The target is the endoribonuclease MazF from Bacillaceae, the RNA-cleaving toxin of a toxin–antitoxin pair.

Target sequence: MTYKAKQGDIIYLDFNPQKGREQRERRPAIIVSNNFFNQLSNLALVCPISNVNSDFPLNVILDKHTKTKGSVLCQHLKSLDLFERNASFIERIPDHLMQEVLNIIHSEF

The site is largely hydrophobic. A target helix presents Phe36, Phe37 and Leu40, nearby strands add Leu43, Leu45 and Ser79, and His106 and Phe109 lie at the end of the chain. A 78-residue minibinder meets this surface mainly through its third, fourth and fifth helices.

Starting binder: MKTLKELLGDEGLKKRIDKLIEDIEAENKVKFTEKQKKALAKNLSILISVSTEKQFKKIKKLYLANGKELVEEILKNQ

Structure prediction before any mutation:
Amino acid sequence: MTYKAKQGDIIYLDFNPQKGREQRERRPAIIVSNNFFNQLSNLALVCPISNVNSDFPLNVILDKHTKTKGSVLCQHLKSLDLFERNASFIERIPDHLMQEVLNIIHSEF
Amino acid sequence: MKTLKELLGDEGLKKRIDKLIEDIEAENKVKFTEKQKKALAKNLSILISVSTEKQFKKIKKLYLANGKELVEEILKNQ
């Protein structure tokens, strides 16, 4: 089943597909690109989610309303092909957290 | 492979973004307002900063073909 990207989705994907087969690790990320952009190709802008407990201002800590734990690393925004990375859906982020992520990304540019 | 920002520097990026916005206006037969241009420039700056040259060539084609709707979608998220 092919995943179709929606802004605000938390997904799993392969971040390092060119590493050896033995260490292909799926990691969580959030889709930040808008839905019209997401429909035009398999490209999407994503931010990784990491369990590293960092107080850096560019991280958004996931609250207890998500099953995904960790922080959204807003400074590590990436353009990725979600089909090549085997993206799969986990859950949707609460709207207030998504808005915080978007505000931080836009403030960096 | 390096990003376009790493290849061009900040001033080169700004010139390329301004040119691309003009090309999008011409291709879509529209004149964007200053608010629309500012939003589009910020969006393109993000894309250039995180994309390889190969990825951005694809993004450029998508923006040329769909620039009016993309600008409208960008403004919805402000």

All structures and effects described here are computed predictions, not measurements. Each variant is built on the best design so far, called the template. Edited residues belong to the binder, and the partners they touch belong to the target.

We begin with I46V+Q55L. Ile46, in helix 3, rests against Phe109, while Gln55, in helix 4, hydrogen-bonds to the backbone of Ser79. Against the template, this variant loses heavily on predicted affinity, and no reliable bound arrangement emerges. Valine offers less hydrophobic surface and leucine cannot make the side-chain hydrogen bond, so either edit could be responsible.

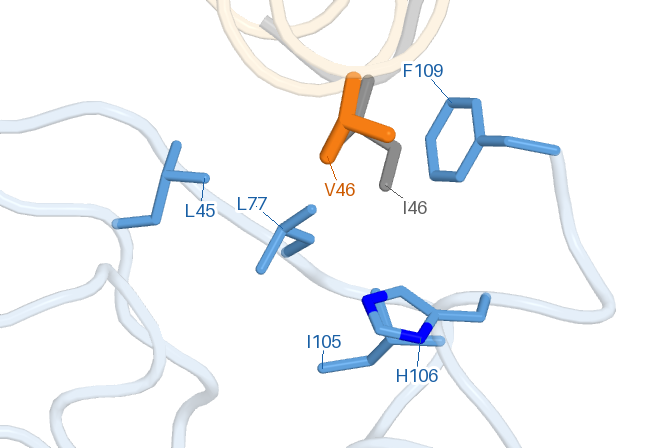
I46V near target Leu77, His106 and Phe109, with the old side chain gray, the new one orange and the target's residues blue. Only one of the repeated predictions is pictured each time, with dashes for its possible hydrogen bonds; only those that persist from model to model count as bonds in the text.

In S51M+N77Q, loop residue Ser51 only grazes Ser79, and Asn77 in helix 5 brushes Gln7 and Asn34. Introducing the pair raises predicted affinity, and it becomes the template. Met51 reaches Phe37, while Gln77 stays at the margin near Asn34. The binder's Gln55 gains another hydrogen bond to Ser79, although its Leu70 loses touch with Phe37 and Leu40. Methionine covering an aromatic ring is a plausible source of the gain, but neither edit is tested alone.

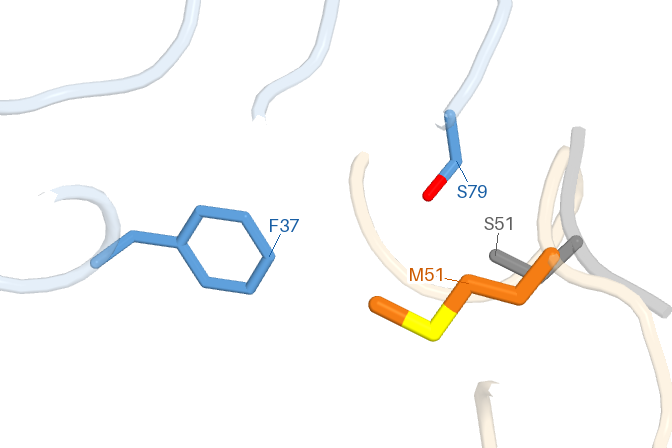
S51M with target Phe37 and Ser79.

Next comes I17V+L70M. Ile17, in helix 2, has no lasting target contact, and Leu70, in helix 5, lies against Phe36. The edits leave modelled binding about as it is, and the template stays. Val17 remains off the interface and Met70 still meets Phe36, suggesting that a similarly sized hydrophobic side chain can do the same job.

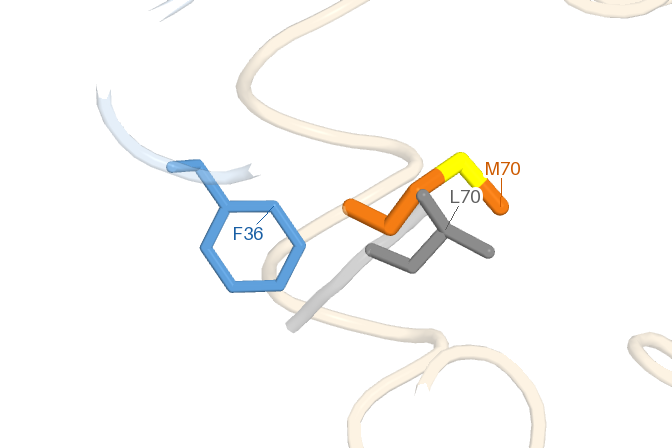
L70M with target Phe36.

Q55A+L62R alters helix 4, where Gln55 touches Leu43 and hydrogen-bonds to Ser79, and Leu62 covers Leu40. The variant falls far behind the template in predicted affinity, with no dependable placement on the target. Alanine gives up the hydrogen bonds and arginine brings charge to a hydrophobic contact, both plausible costs.

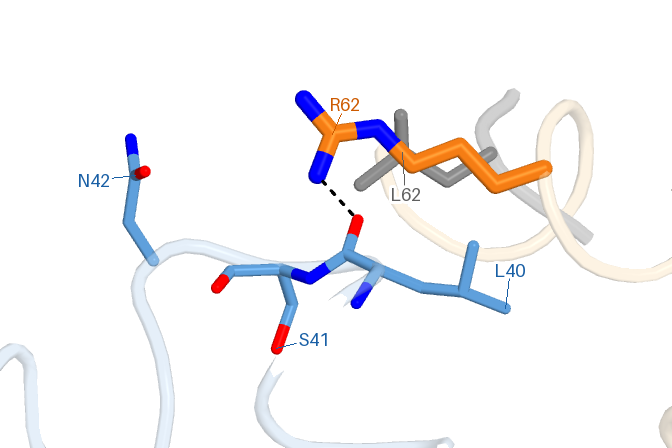
L62R with target Leu40, Ser41 and Asn42.

In Y63P+E69G, Tyr63 of helix 4 spans Phe37 and Leu40, and Glu69 of helix 5 leans on Phe36. These edits sharply lower expected affinity, and the complex becomes uncertain. Proline and glycine both tend to destabilize helices, so the damage may involve the binder's fold as well as its lost contacts.

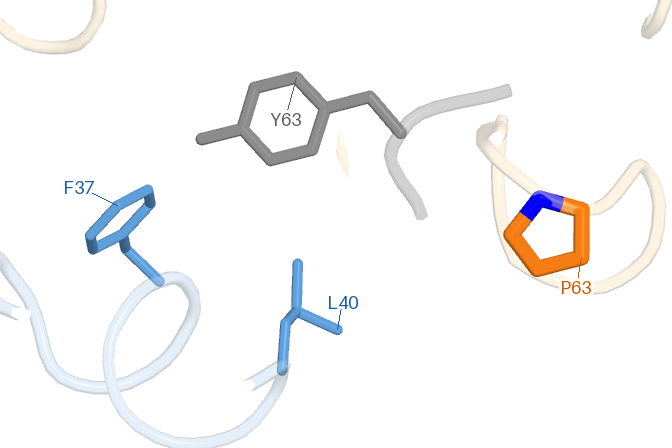
Y63P with target Phe37 and Leu40, the variant overlaid on the template's pose.

Q55E+L62A again replaces the glutamine that bonds to Ser79 and the leucine beside Leu40. Its predicted effect is to strengthen binding, and it is adopted as the template. Glu55 keeps the Leu43 contact and a hydrogen bond to Ser79, though not the backbone one. Ala62 still touches Leu40, which the binder's Ile59 now also reaches. Glutamate probably preserves the polar anchor while the small alanine lets the helix settle differently.

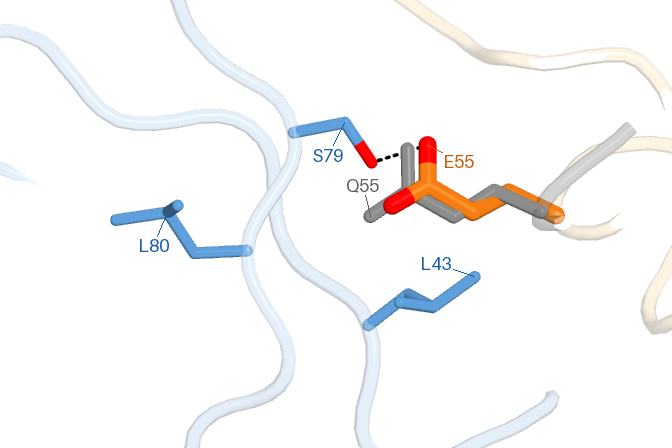
Q55E with target Leu43, Ser79 and Leu80.

E55I+L70F replaces that glutamate, with its bond to Ser79, and the leucine against Phe36. Compared with the template, the variant loses badly on computed affinity and has no trustworthy pose. Isoleucine cannot bond to the serine through its side chain, and phenylalanine may crowd Phe36.

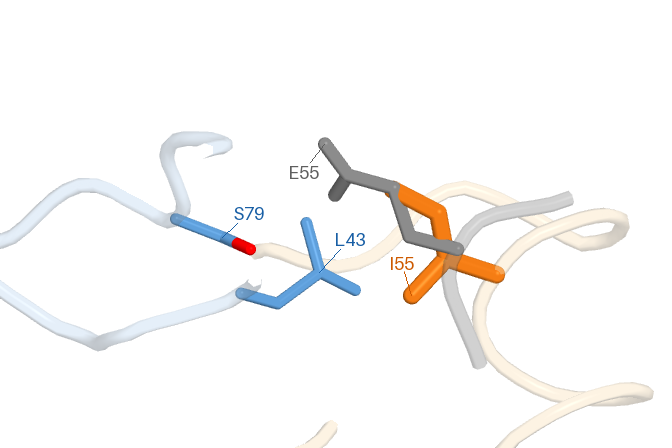
E55I with target Leu43 and Ser79, the variant overlaid on the template's pose.

S45I+E55I pairs the same change at Glu55 with one at Ser45, a helix 3 residue that just brushes Phe109. Predicted affinity drops steeply, again without a credible complex. Two losses sharing E55I point toward the missing Ser79 bond, although each has a second edit that could contribute.

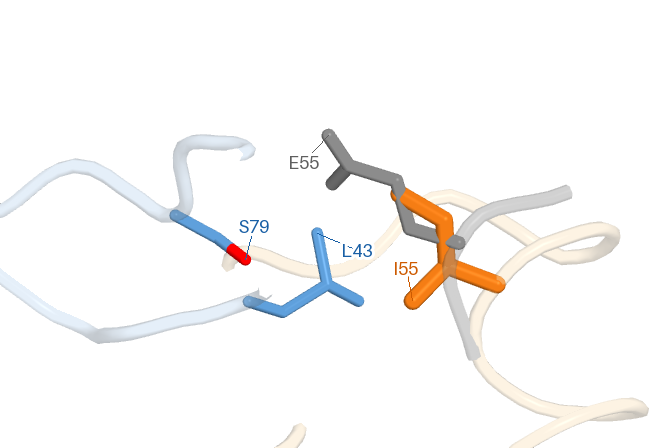
E55I with target Leu43 and Ser79.

E73M+I74F lies in helix 5, where Glu73 contacts Asn34 and Phe36, and Ile74 skims Asn34. The pair greatly weakens modelled binding. Met73 retains only Phe36, Phe74 finds no stable partner, and the binder's Gln77 loses a hydrogen bond that it makes to Gln7 in the template. This polar edge of the site seems a poor place for added hydrophobic bulk.

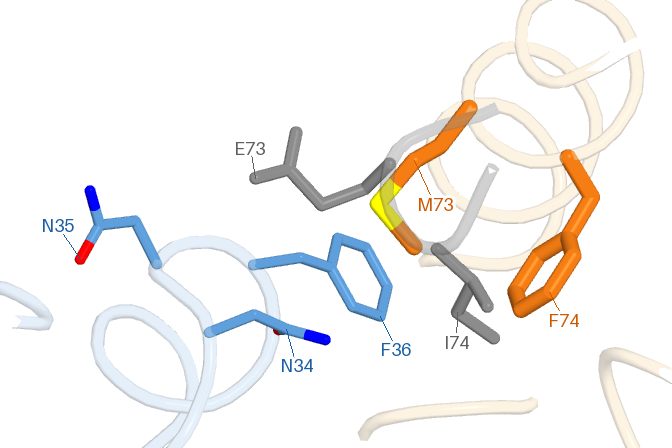
E73M+I74F with target Asn34, Asn35 and Phe36.

In N43E+K60E, Asn43 of helix 3 sits at the fringe of Asn34, and Lys60 of helix 4 makes no persistent target contact. This variant wins on predicted affinity and takes over as the template. Glu43 hydrogen-bonds to Asn34, and the binder's Val50 gains contact with Phe109. The longer side chain likely helps by reaching the asparagine's amide. Glu60 stays clear of the target, but an effect through charge or helix stability cannot be excluded.

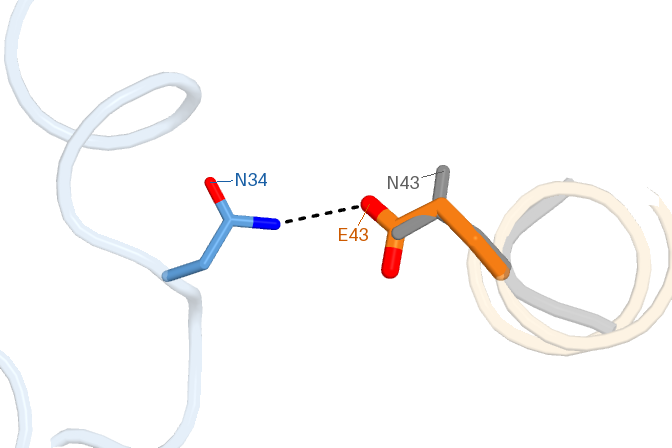
N43E with target Asn34.

S49G+L70G removes two side chains: Ser49 in helix 3, which touches Phe109, and Leu70, which touches Phe36. Introducing the glycines greatly lowers predicted affinity and leaves the binder's position unresolved. Lost packing and more flexible helices are both reasonable explanations.

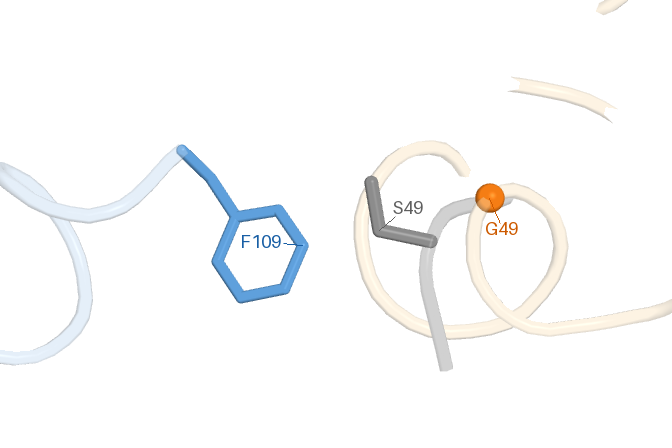
S49G with target Phe109.

In L47N+A62R, Leu47 of helix 3 nestles against Phe37 and Leu45, and Ala62 meets Leu40. The computed effect is a large weakening of binding. Asn47 keeps both neighbours, and Arg62 even adds a hydrogen bond to the Leu40 backbone, but the binder's Lys42 and Ser49 let go of Phe109. A polar amide between hydrophobic residues probably pays for shedding water, so keeping a contact need not preserve its value.

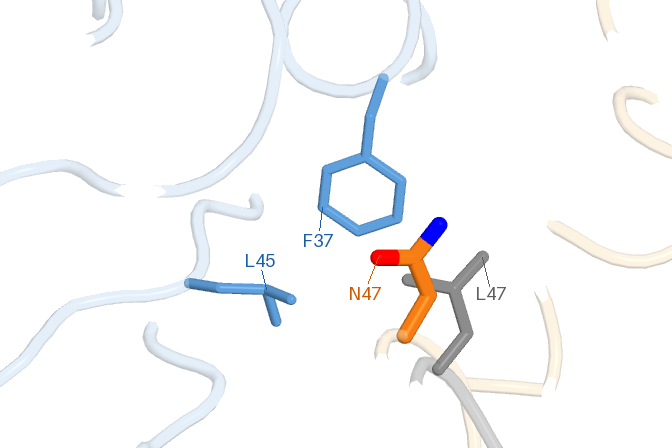
L47N with target Phe37 and Leu45.

E27A+S49G changes Glu27, in helix 2 with no regular target partner, and Ser49 beside Phe109. The variant roughly ties on predicted affinity, so the template is kept. Ala27 remains off the interface and Gly49 only grazes Phe109. Since glycine is tolerated here, the earlier S49G+L70G loss more likely comes from position 70.

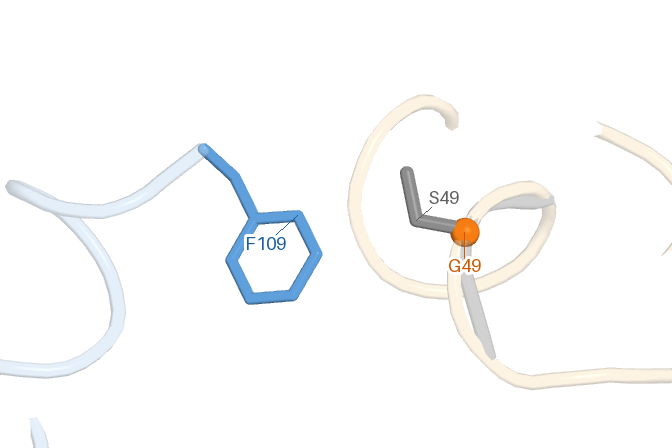
S49G with target Phe109.

S49R+A62L enlarges the serine next to Phe109 and the alanine next to Leu40. These edits lower expected affinity by a wide margin. Arg49 scarcely reaches Phe109, while Leu62 still meets Leu40. Elsewhere in the binder, Glu43 loses its bond to Asn34, and Val50 loses Leu45 and Phe109. The added bulk may shift the binder, but leucine at 62 is compatible with a bound pose in earlier templates, so it cannot simply take the blame.

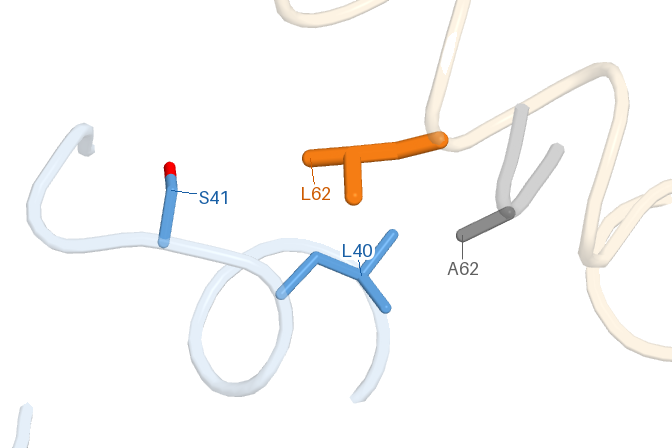
A62L with target Leu40 and Ser41.

L47S+M51R replaces two residues that contact Phe37, with Leu47 also touching Leu45. In the prediction, binding is much weaker. Ser47 retains only a glancing contact with Leu45. Arg51 hydrogen-bonds to Ser79 and the Leu43 backbone, while the binder's Glu55 loses its own Ser79 bond. The new polar contacts apparently fail to repay the loss of that anchor and of hydrophobic packing.

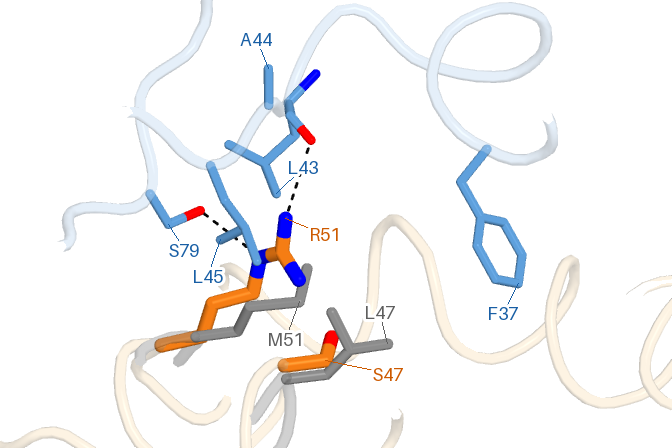
L47S+M51R with target Phe37, Leu43, Leu45 and Ser79.

K42R+S45N lies in helix 3. Lys42 rests on Phe109 and hydrogen-bonds to the backbones of His106 and Phe109, which Ser45 only skims. The variant is about level with the template on predicted affinity and is not carried forward. Arg42 lies against His106 without those bonds, but Asn45 now bonds to the Phe109 backbone. One donor may be compensating for the other.

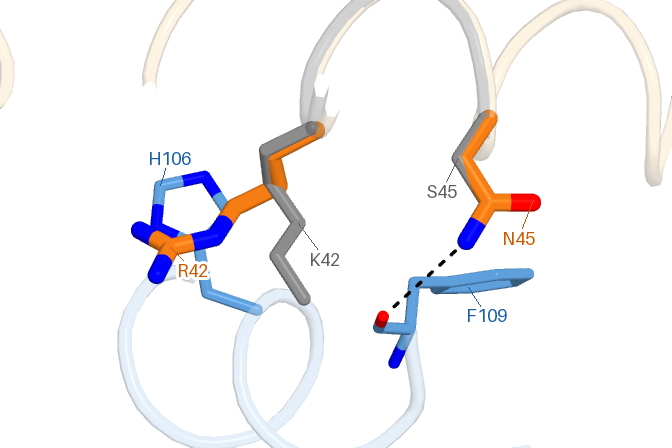
K42R+S45N with target His106 and Phe109.

M51A+E55G trims the methionine on Phe37 and the glutamate that touches Leu43 and bonds to Ser79. Modelled affinity falls sharply, and no convincing complex forms. A hydrophobic contact and a polar anchor are removed together, so their costs cannot be separated.

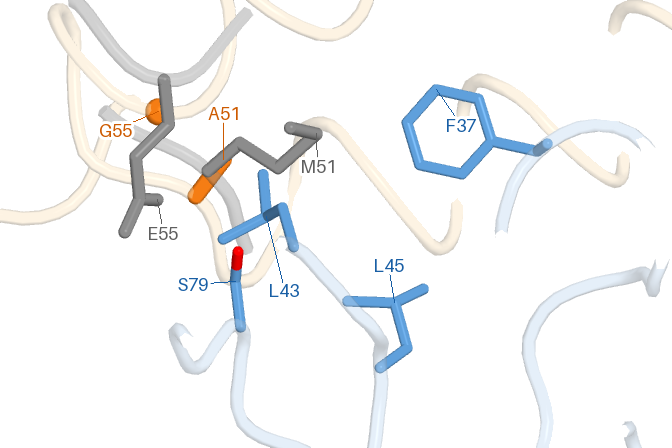
M51A+E55G with target Phe37, Leu43, Leu45 and Ser79.

In S49D+Y63M, Ser49 adjoins Phe109, and Tyr63 now spans Phe36, Phe37 and Leu40. The pair is predicted to weaken binding greatly. Asp49 still touches Phe109, but Met63 only brushes Phe36 and Leu40, and the binder's Glu43 loses its bond to Asn34. Methionine seems unable to replace the broad ring, though aspartate near the target's terminal carboxylate may also be costly.

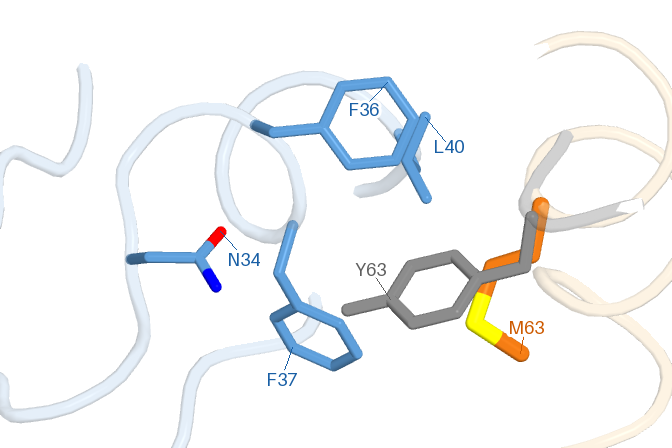
Y63M with target Asn34, Phe36, Phe37 and Leu40.

The best design overall carries N43E+S51M+Q55E+K60E+L62A+N77Q. It is predicted to bind far better than the starting binder, with a confidently modelled interface.

Final binder: MKTLKELLGDEGLKKRIDKLIEDIEAENKVKFTEKQKKALAKELSILISVMTEKEFKKIEKAYLANGKELVEEILKQQ

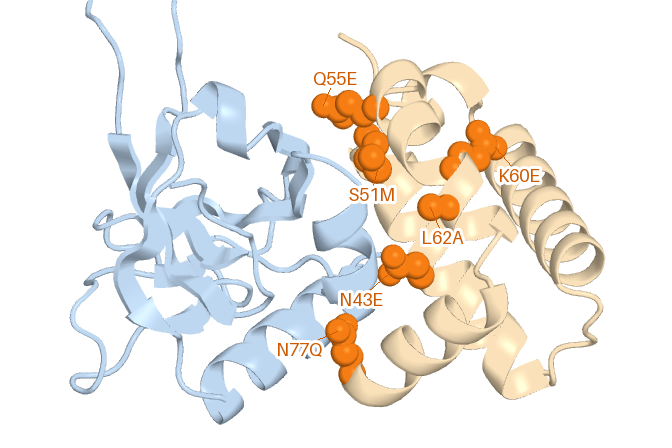
The whole final complex, with the target pale blue, the binder pale orange and the side chains that differ from the start as orange spheres.

For this target, the predictions favor hydrophobic cover over Phe36, Phe37, Leu40 and Leu45. On the binder, that means leucine at 47, methionine at 51, isoleucine at 59, an aromatic ring at 63 and leucine or methionine at 70, with a small residue at 62. The binder's Ile46 and Val50 cover the target's Phe109, whose backbone can take a hydrogen bond from binder position 42 or 45.

Around this core, the predictions favor polar partners: glutamate or glutamine at binder position 55 for the target's Ser79, Glu43 and Glu73 for its Asn34, and Gln77 for its Gln7. Because the edits come in pairs, these individual preferences remain inferences. The changes to avoid are a nonpolar residue at 55, a polar one at 47, arginine at 51 or 62, a charged residue at 49, hydrophobic bulk at 73 and 74, and proline or glycine where the binder's helices meet the target's Phe36 and Phe37.